# Fitting a nanobody to glycine cleavage system H protein

The surface this nanobody covers on bacterial glycine cleavage system H protein combines acidic loops, exposed tyrosines and a partly hydrophobic patch of helix and strand.

Target sequence: MLILDELCYSEEHIWVRREGDHTVTLGITDYAQSELGALSYVELPNEGDEIMPYESFGSIECSRIVTDLYAPLAGHVLEVNEDVIDDPAIINHSPYKEGWVIRAKLSSSDELDRLMSADDYEEYVLDGKL

Starting nanobody: QVQLQESGGGLVQAGGSLRLSCAASGIIIKAAAAAWYRQTPGKQRERIAIISRRGYTYYVDSVKGRFTISRDDAKNTMYLQMNSLIPEDTAVYYCNLRLLERVIARNFWGRGTQVTVSS

Co-folded model of the target and the binder:
Amino acid sequence: MLILDELCYSEEHIWVRREGDHTVTLGITDYAQSELGALSYVELPNEGDEIMPYESFGSIECSRIVTDLYAPLAGHVLEVNEDVIDDPAIINHSPYKEGWVIRAKLSSSDELDRLMSADDYEEYVLDGKL
Amino acid sequence: QVQLQESGGGLVQAGGSLRLSCAASGIIIKAAAAAWYRQTPGKQRERIAIISRRGYTYYVDSVKGRFTISRDDAKNTMYLQMNSLIPEDTAVYYCNLRLLERVIARNFWGRGTQVTVSS
């Protein structure tokens, strides 16, 4: 289970990388892709769509199971990763690099304050396994 | 079988207060993230307050400073304290629990409770 110290994490297993200028990149954690297994389908929002905490911004399919991707923060979509839409397995083998899903503009810099650090996320995942 | 039961709704004058409760059975509320939604006829359900599994809270601007989400893990119950109510707060209020079974999310909904704020 790889967890990168520089990222923020949600309880719904979305990682967030700060890109500067109130821009963030979002993706699915290494833990989550490992637990899901091989992804066969990814649905992502459109550029300009709003995202809101606790609400779905996309979905993924694995082994005939479809589950939602929940937004970790409020903002609007700047870019989606078309490569991941074309080949969802990129998320499985490169979750933190090539496997990003959206880039977004934050509604406020405070949106990151509710997210977990790498250490908090590791503790959260380990507690869930118990 | 998971069941959520809202209570505490009713009729209140503008400026008044209400406290909504969401009692859970068949699920441990501490293990889930929780939210309150509201809906007026003909509109989509709006999420207005959340409390994460870790206890972090979030509110939409229209209720921030007036509403407080909380939970009592010992009573397995979530609450919404609603102060300074205005007629625009009139809606059916729903509680929602989201449980992650590892990485797959399952959502559970209450049946809703009506809140009516008279001017």

All structures and binding effects here are computed, not measured. Numbering runs sequentially along each chain instead of following an antibody scheme, and residues belong to the nanobody unless marked as the target's. Each candidate makes swaps in the baseline, the best design so far.

## 1. R98→F and R102→N

In CDR3, R98 forms a salt bridge with target E12, hydrogen-bonds to target Y54 and touches target Y70. R102 pairs with target E35. If built, would this candidate outbind the baseline?

Result: Probably not; they are predicted to be about even, and the baseline stays. F98 packs against target E12, Y54 and Y70, while N102 hydrogen-bonds to target Y31 and E35. These contacts may offset the lost salt bridges.

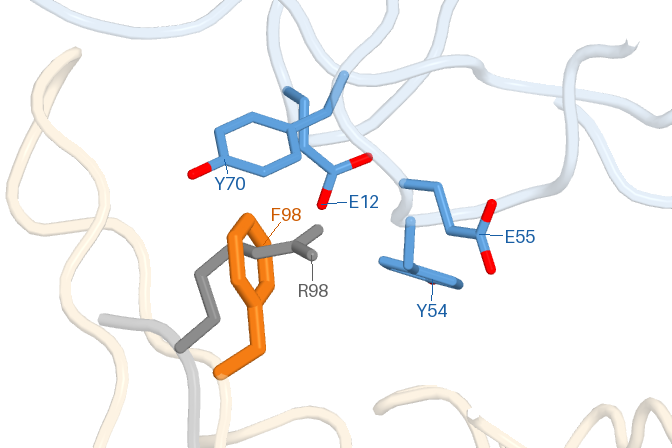
R98→F beside target E12, Y54 and Y70, with the old side chain gray, the new one orange and target residues blue. These views use one predicted model apiece and draw its polar contacts as dashes; the description keeps to bonds found in a majority of the models.

## 2. A32→T and R53→L

A32 in CDR1 has no steady target contact. R53 in CDR2 touches target Y124 and makes a backbone hydrogen bond to target E11. Do these swaps undermine what the baseline does well?

Result: No, they are predicted to build on it, and both carry forward. L53 keeps the backbone bond, T32 makes no steady contact, and R98 loses its salt bridge. The contacts do not explain the gain.

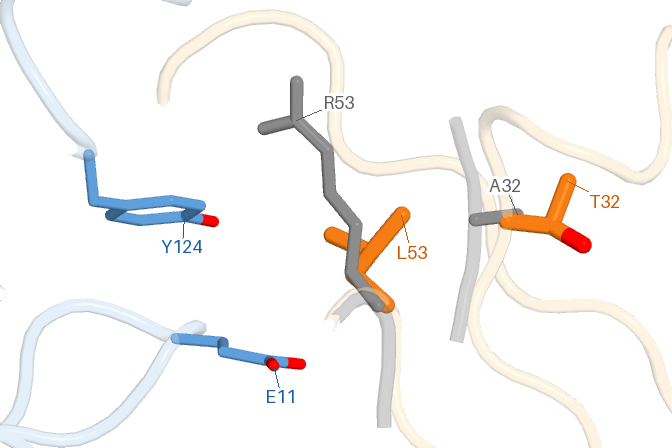
R53→L and A32→T with target E11 and Y124.

## 3. Y58→Q and V103→L

Y58 in CDR2 rests against target R114. V103 in CDR3 nestles among target H13, Y31, A32, E35 and L36. At a best estimate, is binding strengthened, weakened or preserved?

Result: Weakened, by this estimate, so the baseline stays. Q58 shifts to target P53 and Y54. L103 gains a backbone bond to target T67 but loses target Y31. Leucine may fit less snugly, though either swap could be responsible.

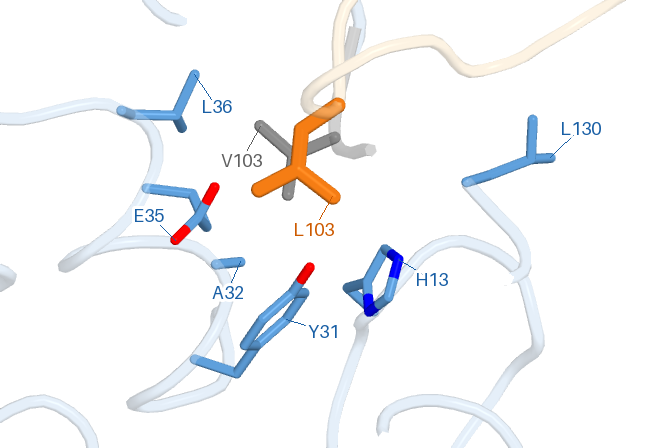
V103→L among target H13, Y31, A32, E35 and L36.

## 4. Y56→W and R98→P

Y56 in CDR2 leans on target R114, while R98 bonds to the backbone of target Y54 and touches target Y70. Are these swaps harmful or helpful to the complex?

Result: Very harmful, as modelled, and neither is kept. No reliable binding pose emerges. Proline lacks arginine's reach and hydrogen-bond donors and may distort CDR3, but tryptophan's part cannot be separated.

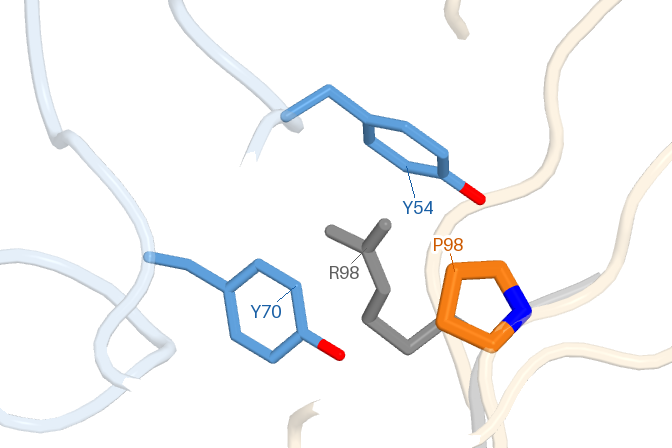
R98→P overlaid on the baseline's pose, near target Y54 and Y70.

## 5. N96→D and R98→F

In CDR3, N96 and R98 both hydrogen-bond to target Y54 and lie against it. Does this candidate show enhanced affinity over the baseline?

Result: No, predicted affinity is greatly diminished, and the baseline stands. F98 touches target E12, Y54 and Y70, while D96 has no steady contact. Since F98 is tolerated in candidate 1, suspicion falls on placing aspartate near an acidic surface, although the backgrounds differ.

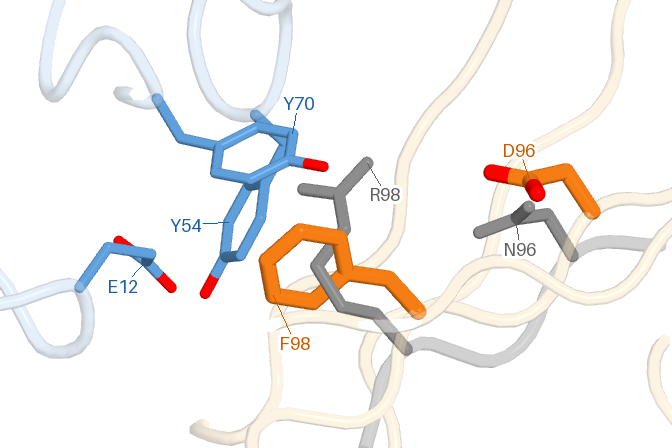
R98→F and N96→D with target E12, Y54 and Y70.

## 6. A33→Y and S52→N

The backbone of A33 in CDR1 hydrogen-bonds to target Y54, and S52 in CDR2 bonds to target E11. Assuming this candidate is made, would it beat the baseline?

Result: Probably not; the prediction is roughly a tie, so neither swap is adopted. Y33 lies against target E12 and Y54, and N52 bonds to target Y54 instead. New packing may balance the hydrogen bonds lost at target E11.

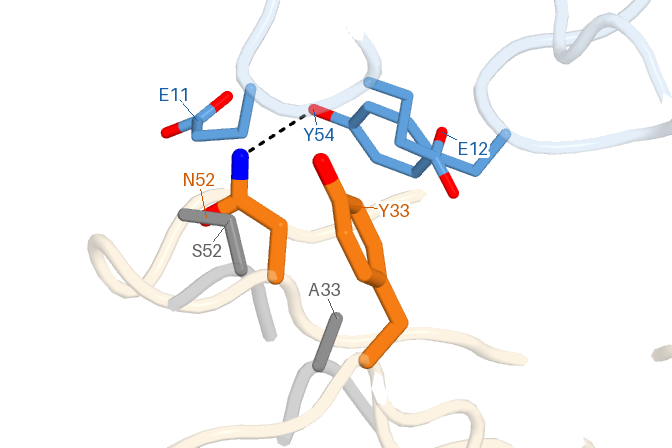
A33→Y and S52→N beside target E11, E12 and Y54.

## 7. R102→S and V103→T

R102 forms a salt bridge with target E35, and V103 occupies the patch around target A32 and L36. Does this pair undercut the baseline's strengths?

Result: Yes, predicted binding suffers, and the pair is dropped. S102 hydrogen-bonds to target E35 and T103 keeps valine's neighbours, but I104 loses target T67. Threonine resembles valine in shape, so the cost may lie in burying its hydroxyl, or in serine's meagre packing.

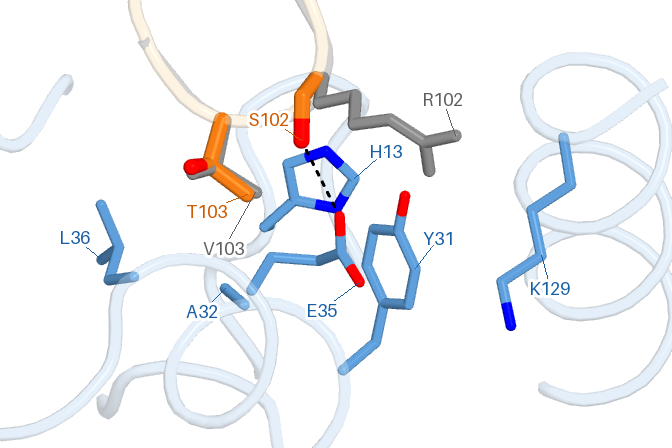
V103→T and R102→S near target H13, Y31, A32, E35 and L36.

## 8. S52→E and N96→M

S52 hydrogen-bonds to target E11, and N96 to target Y54. Would you expect these swaps to strengthen, weaken or preserve binding?

Result: They weaken it, by this estimate, and the baseline remains. E52 bonds to target Y54 but brings its negative charge close to target E11, while M96 finds no steady partner. Repulsion and the loss of asparagine's bonds may both contribute.

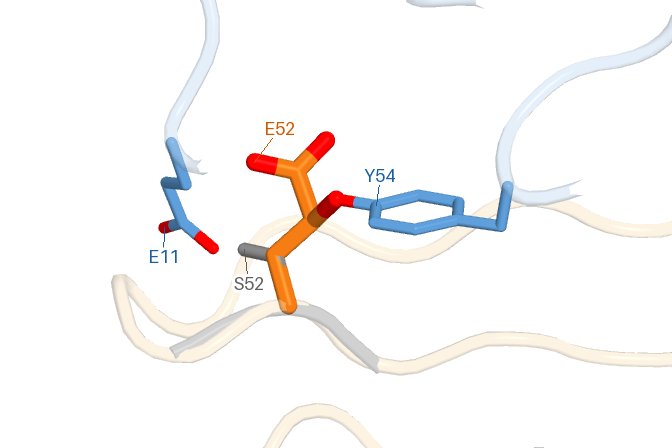
S52→E with target E11 and Y54.

## 9. A34→L and A35→V

In CDR1, A34 only grazes target Y54, while A35 sits against it. Does enlarging both help or harm the complex?

Result: It harms the modelled complex severely, so both alanines stay. Neither new residue holds a target contact, A33 and framework Y37 lose target Y54, and framework R47 loses its bond to target P53. The added bulk may disturb the nanobody's own packing or crowd the tyrosine.

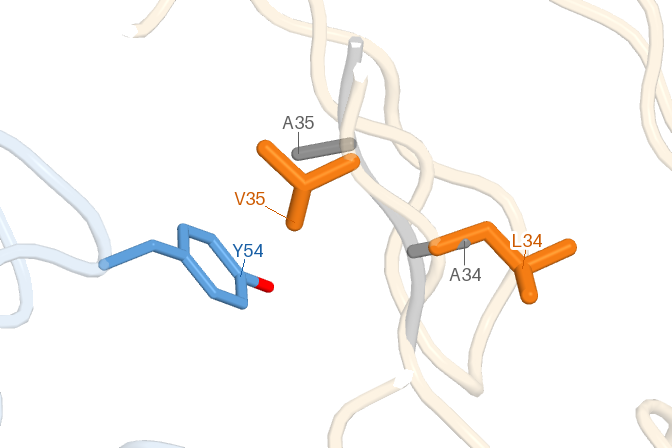
A35→V and A34→L with target Y54.

## 10. A33→I and Y58→D

A33 meets target Y54 through a backbone bond, and Y58 lies against target R114. Is affinity enhanced in this candidate?

Result: Yes, predicted affinity is enhanced, and both swaps join the baseline. I33 packs against target E12 and Y54, D58 forms a salt bridge with target R114, and R98 regains its bridge to target E12. Together these plausibly outweigh the contacts with target Y54 lost at A35, Y37 and N96.

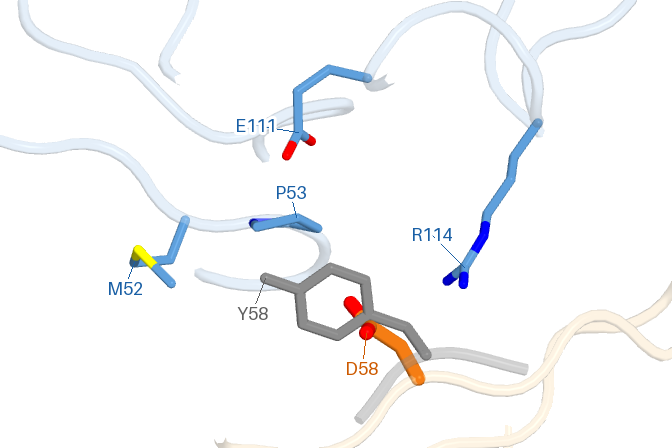
Y58→D near target M52, P53, E111 and R114.

## 11. I33→N and D58→Q

I33 touches target E12 and Y54, and D58 pairs with target R114. Once built, would this candidate bind better than the baseline?

Result: Probably not; it is predicted to fall short and is set aside. N33 hydrogen-bonds to target E12, Q58 moves to target P53, and S52 and L53 lose their bonds to target E11. Giving up the salt bridge and hydrophobic bulk may explain the decline.

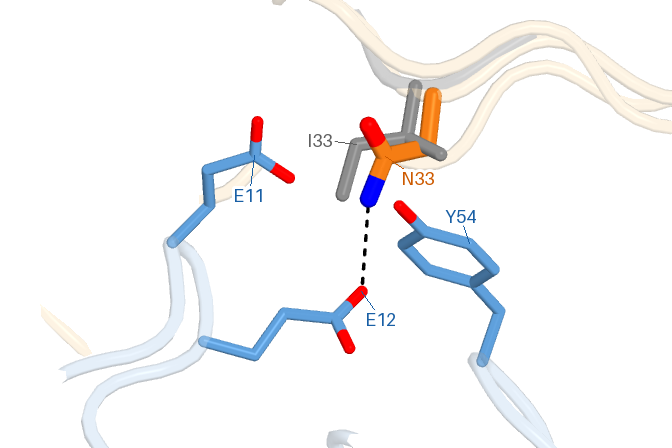
I33→N beside target E11, E12 and Y54.

## 12. R54→K and V103→L

R54 in CDR2 contacts target E11 and M116 and forms a salt bridge with target D120. V103 sits by target A32 and L36. Do these swaps erode what the baseline achieves?

Result: Yes, computed binding declines, and neither is retained. K54 loses the salt bridge and its packing against target E11, while L103 keeps valine's partners. Lysine may lack arginine's reach, although leucine also appears in candidate 3 and could share the blame.

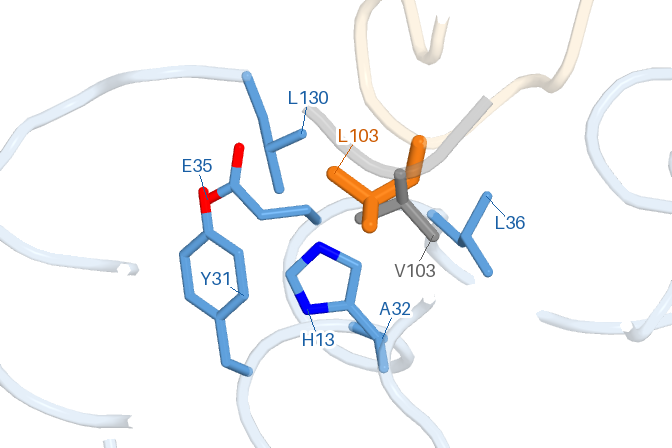
V103→L surrounded by target H13, Y31, A32, E35 and L36.

## 13. R98→N and L100→I

R98 spans target E12, Y54 and Y70, and its CDR3 neighbour L100 rests on target E12. What is your estimate: stronger, weaker or unchanged binding?

Result: Much weaker, by this estimate, and the baseline holds. N98 merely brushes target Y70, and I100 only skims target E11, E12 and H13. Shortening one side chain and moving the other's branch point probably leaves this region underfilled.

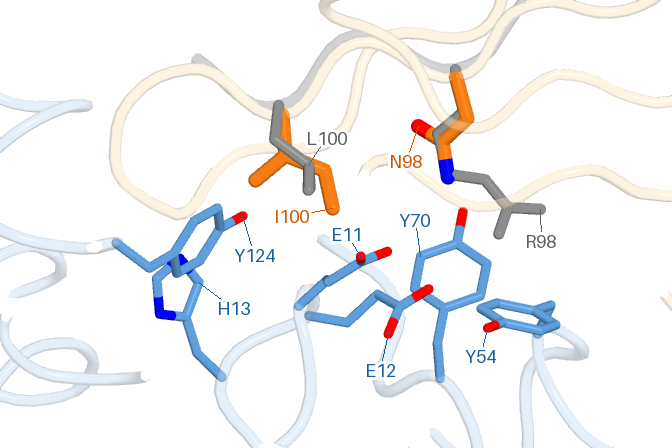
L100→I and R98→N with target E11, E12, H13, Y54 and Y70.

## 14. Y56→H and R102→P

Y56 touches target R114. R102 pairs with target E35 and makes a backbone bond to target H13. Is this combination helpful or harmful?

Result: Helpful, as predicted, and both swaps carry forward. H56 still touches target R114, P102 keeps the backbone bond and rests against target E35, and I104 gains target T67. Proline may stiffen the loop in a useful shape, though neither swap is tested alone.

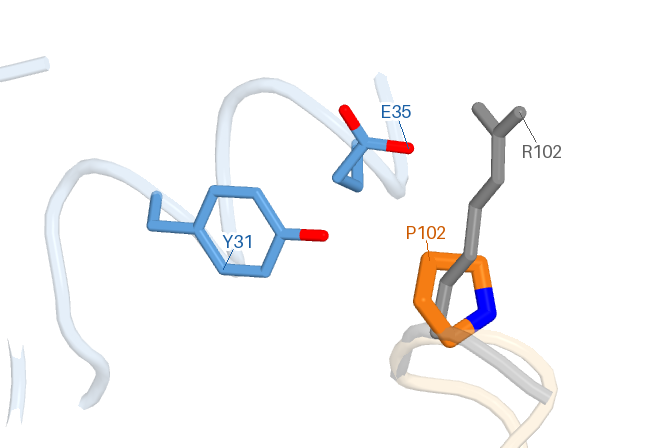
R102→P near target Y31 and E35.

## 15. L53→Q and R98→P

L53 now lies against target E11 and Y124, while R98 engages target E12, Y54 and Y70. Does affinity rise above the baseline's?

Result: No, predicted affinity falls steeply, and the baseline is unchanged. The candidate cannot be placed on the target with confidence. Proline at 98, shared with candidate 4, is the likelier cause, leaving glutamine's effect unknown.

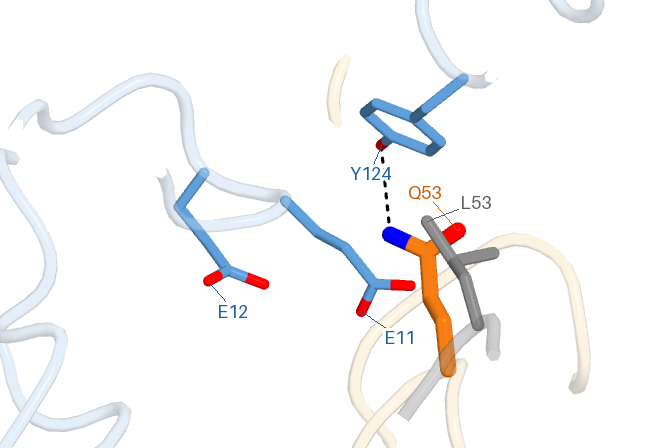
L53→Q with target E11, E12 and Y124.

## 16. D58→G and R98→P

D58 and R98 form salt bridges with target R114 and E12, respectively. If made, would this candidate surpass the baseline?

Result: Probably not; it is predicted to fall far short and is discarded. Its bound arrangement is uncertain. Both charges disappear, and the pattern again suggests that position 98 tolerates proline poorly.

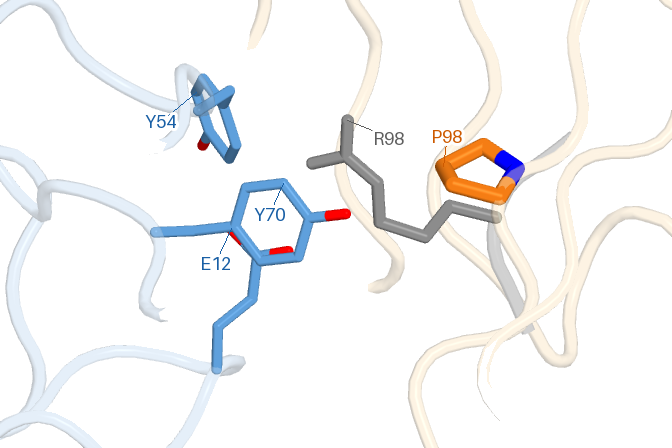
R98→P overlaid on the baseline's pose, beside target E12, Y54 and Y70.

## What this target wants

The best design is candidate 14, predicted to bind far better than the start. It carries A32→T, A33→I, R53→L, Y56→H, Y58→D and R102→P.

Final sequence: QVQLQESGGGLVQAGGSLRLSCAASGIIIKATIAAWYRQTPGKQRERIAIISLRGHTDYVDSVKGRFTISRDDAKNTMYLQMNSLIPEDTAVYYCNLRLLEPVIARNFWGRGTQVTVSS

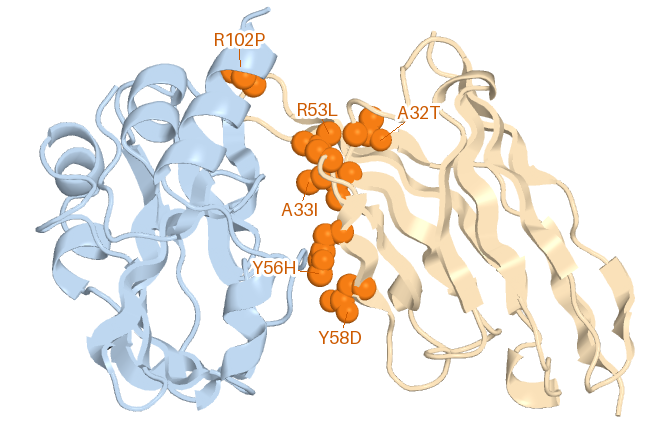
The final complex, with the target pale blue, the nanobody pale orange and side chains that differ from the start as orange spheres.

The predictions favor a large side chain at 98 that spans target E12, Y54 and Y70, with arginine retained and phenylalanine tolerated in one pairing. They also favor hydrophobic I33 and L100 against target E12, and compact V103 by target A32 and L36. Position 102 can trade its charge for proline while keeping its backbone bond. In CDR2, they favor small, polar S52 and long, basic R54 by target E11, with a ring at 56 and an acid at 58 against target R114.

They argue against proline or asparagine at 98, extra bulk at 34 and 35, an acid at 52, aspartate or methionine at 96, and leucine or threonine at 103. Because the swaps come in pairs, each single-position preference remains an inference.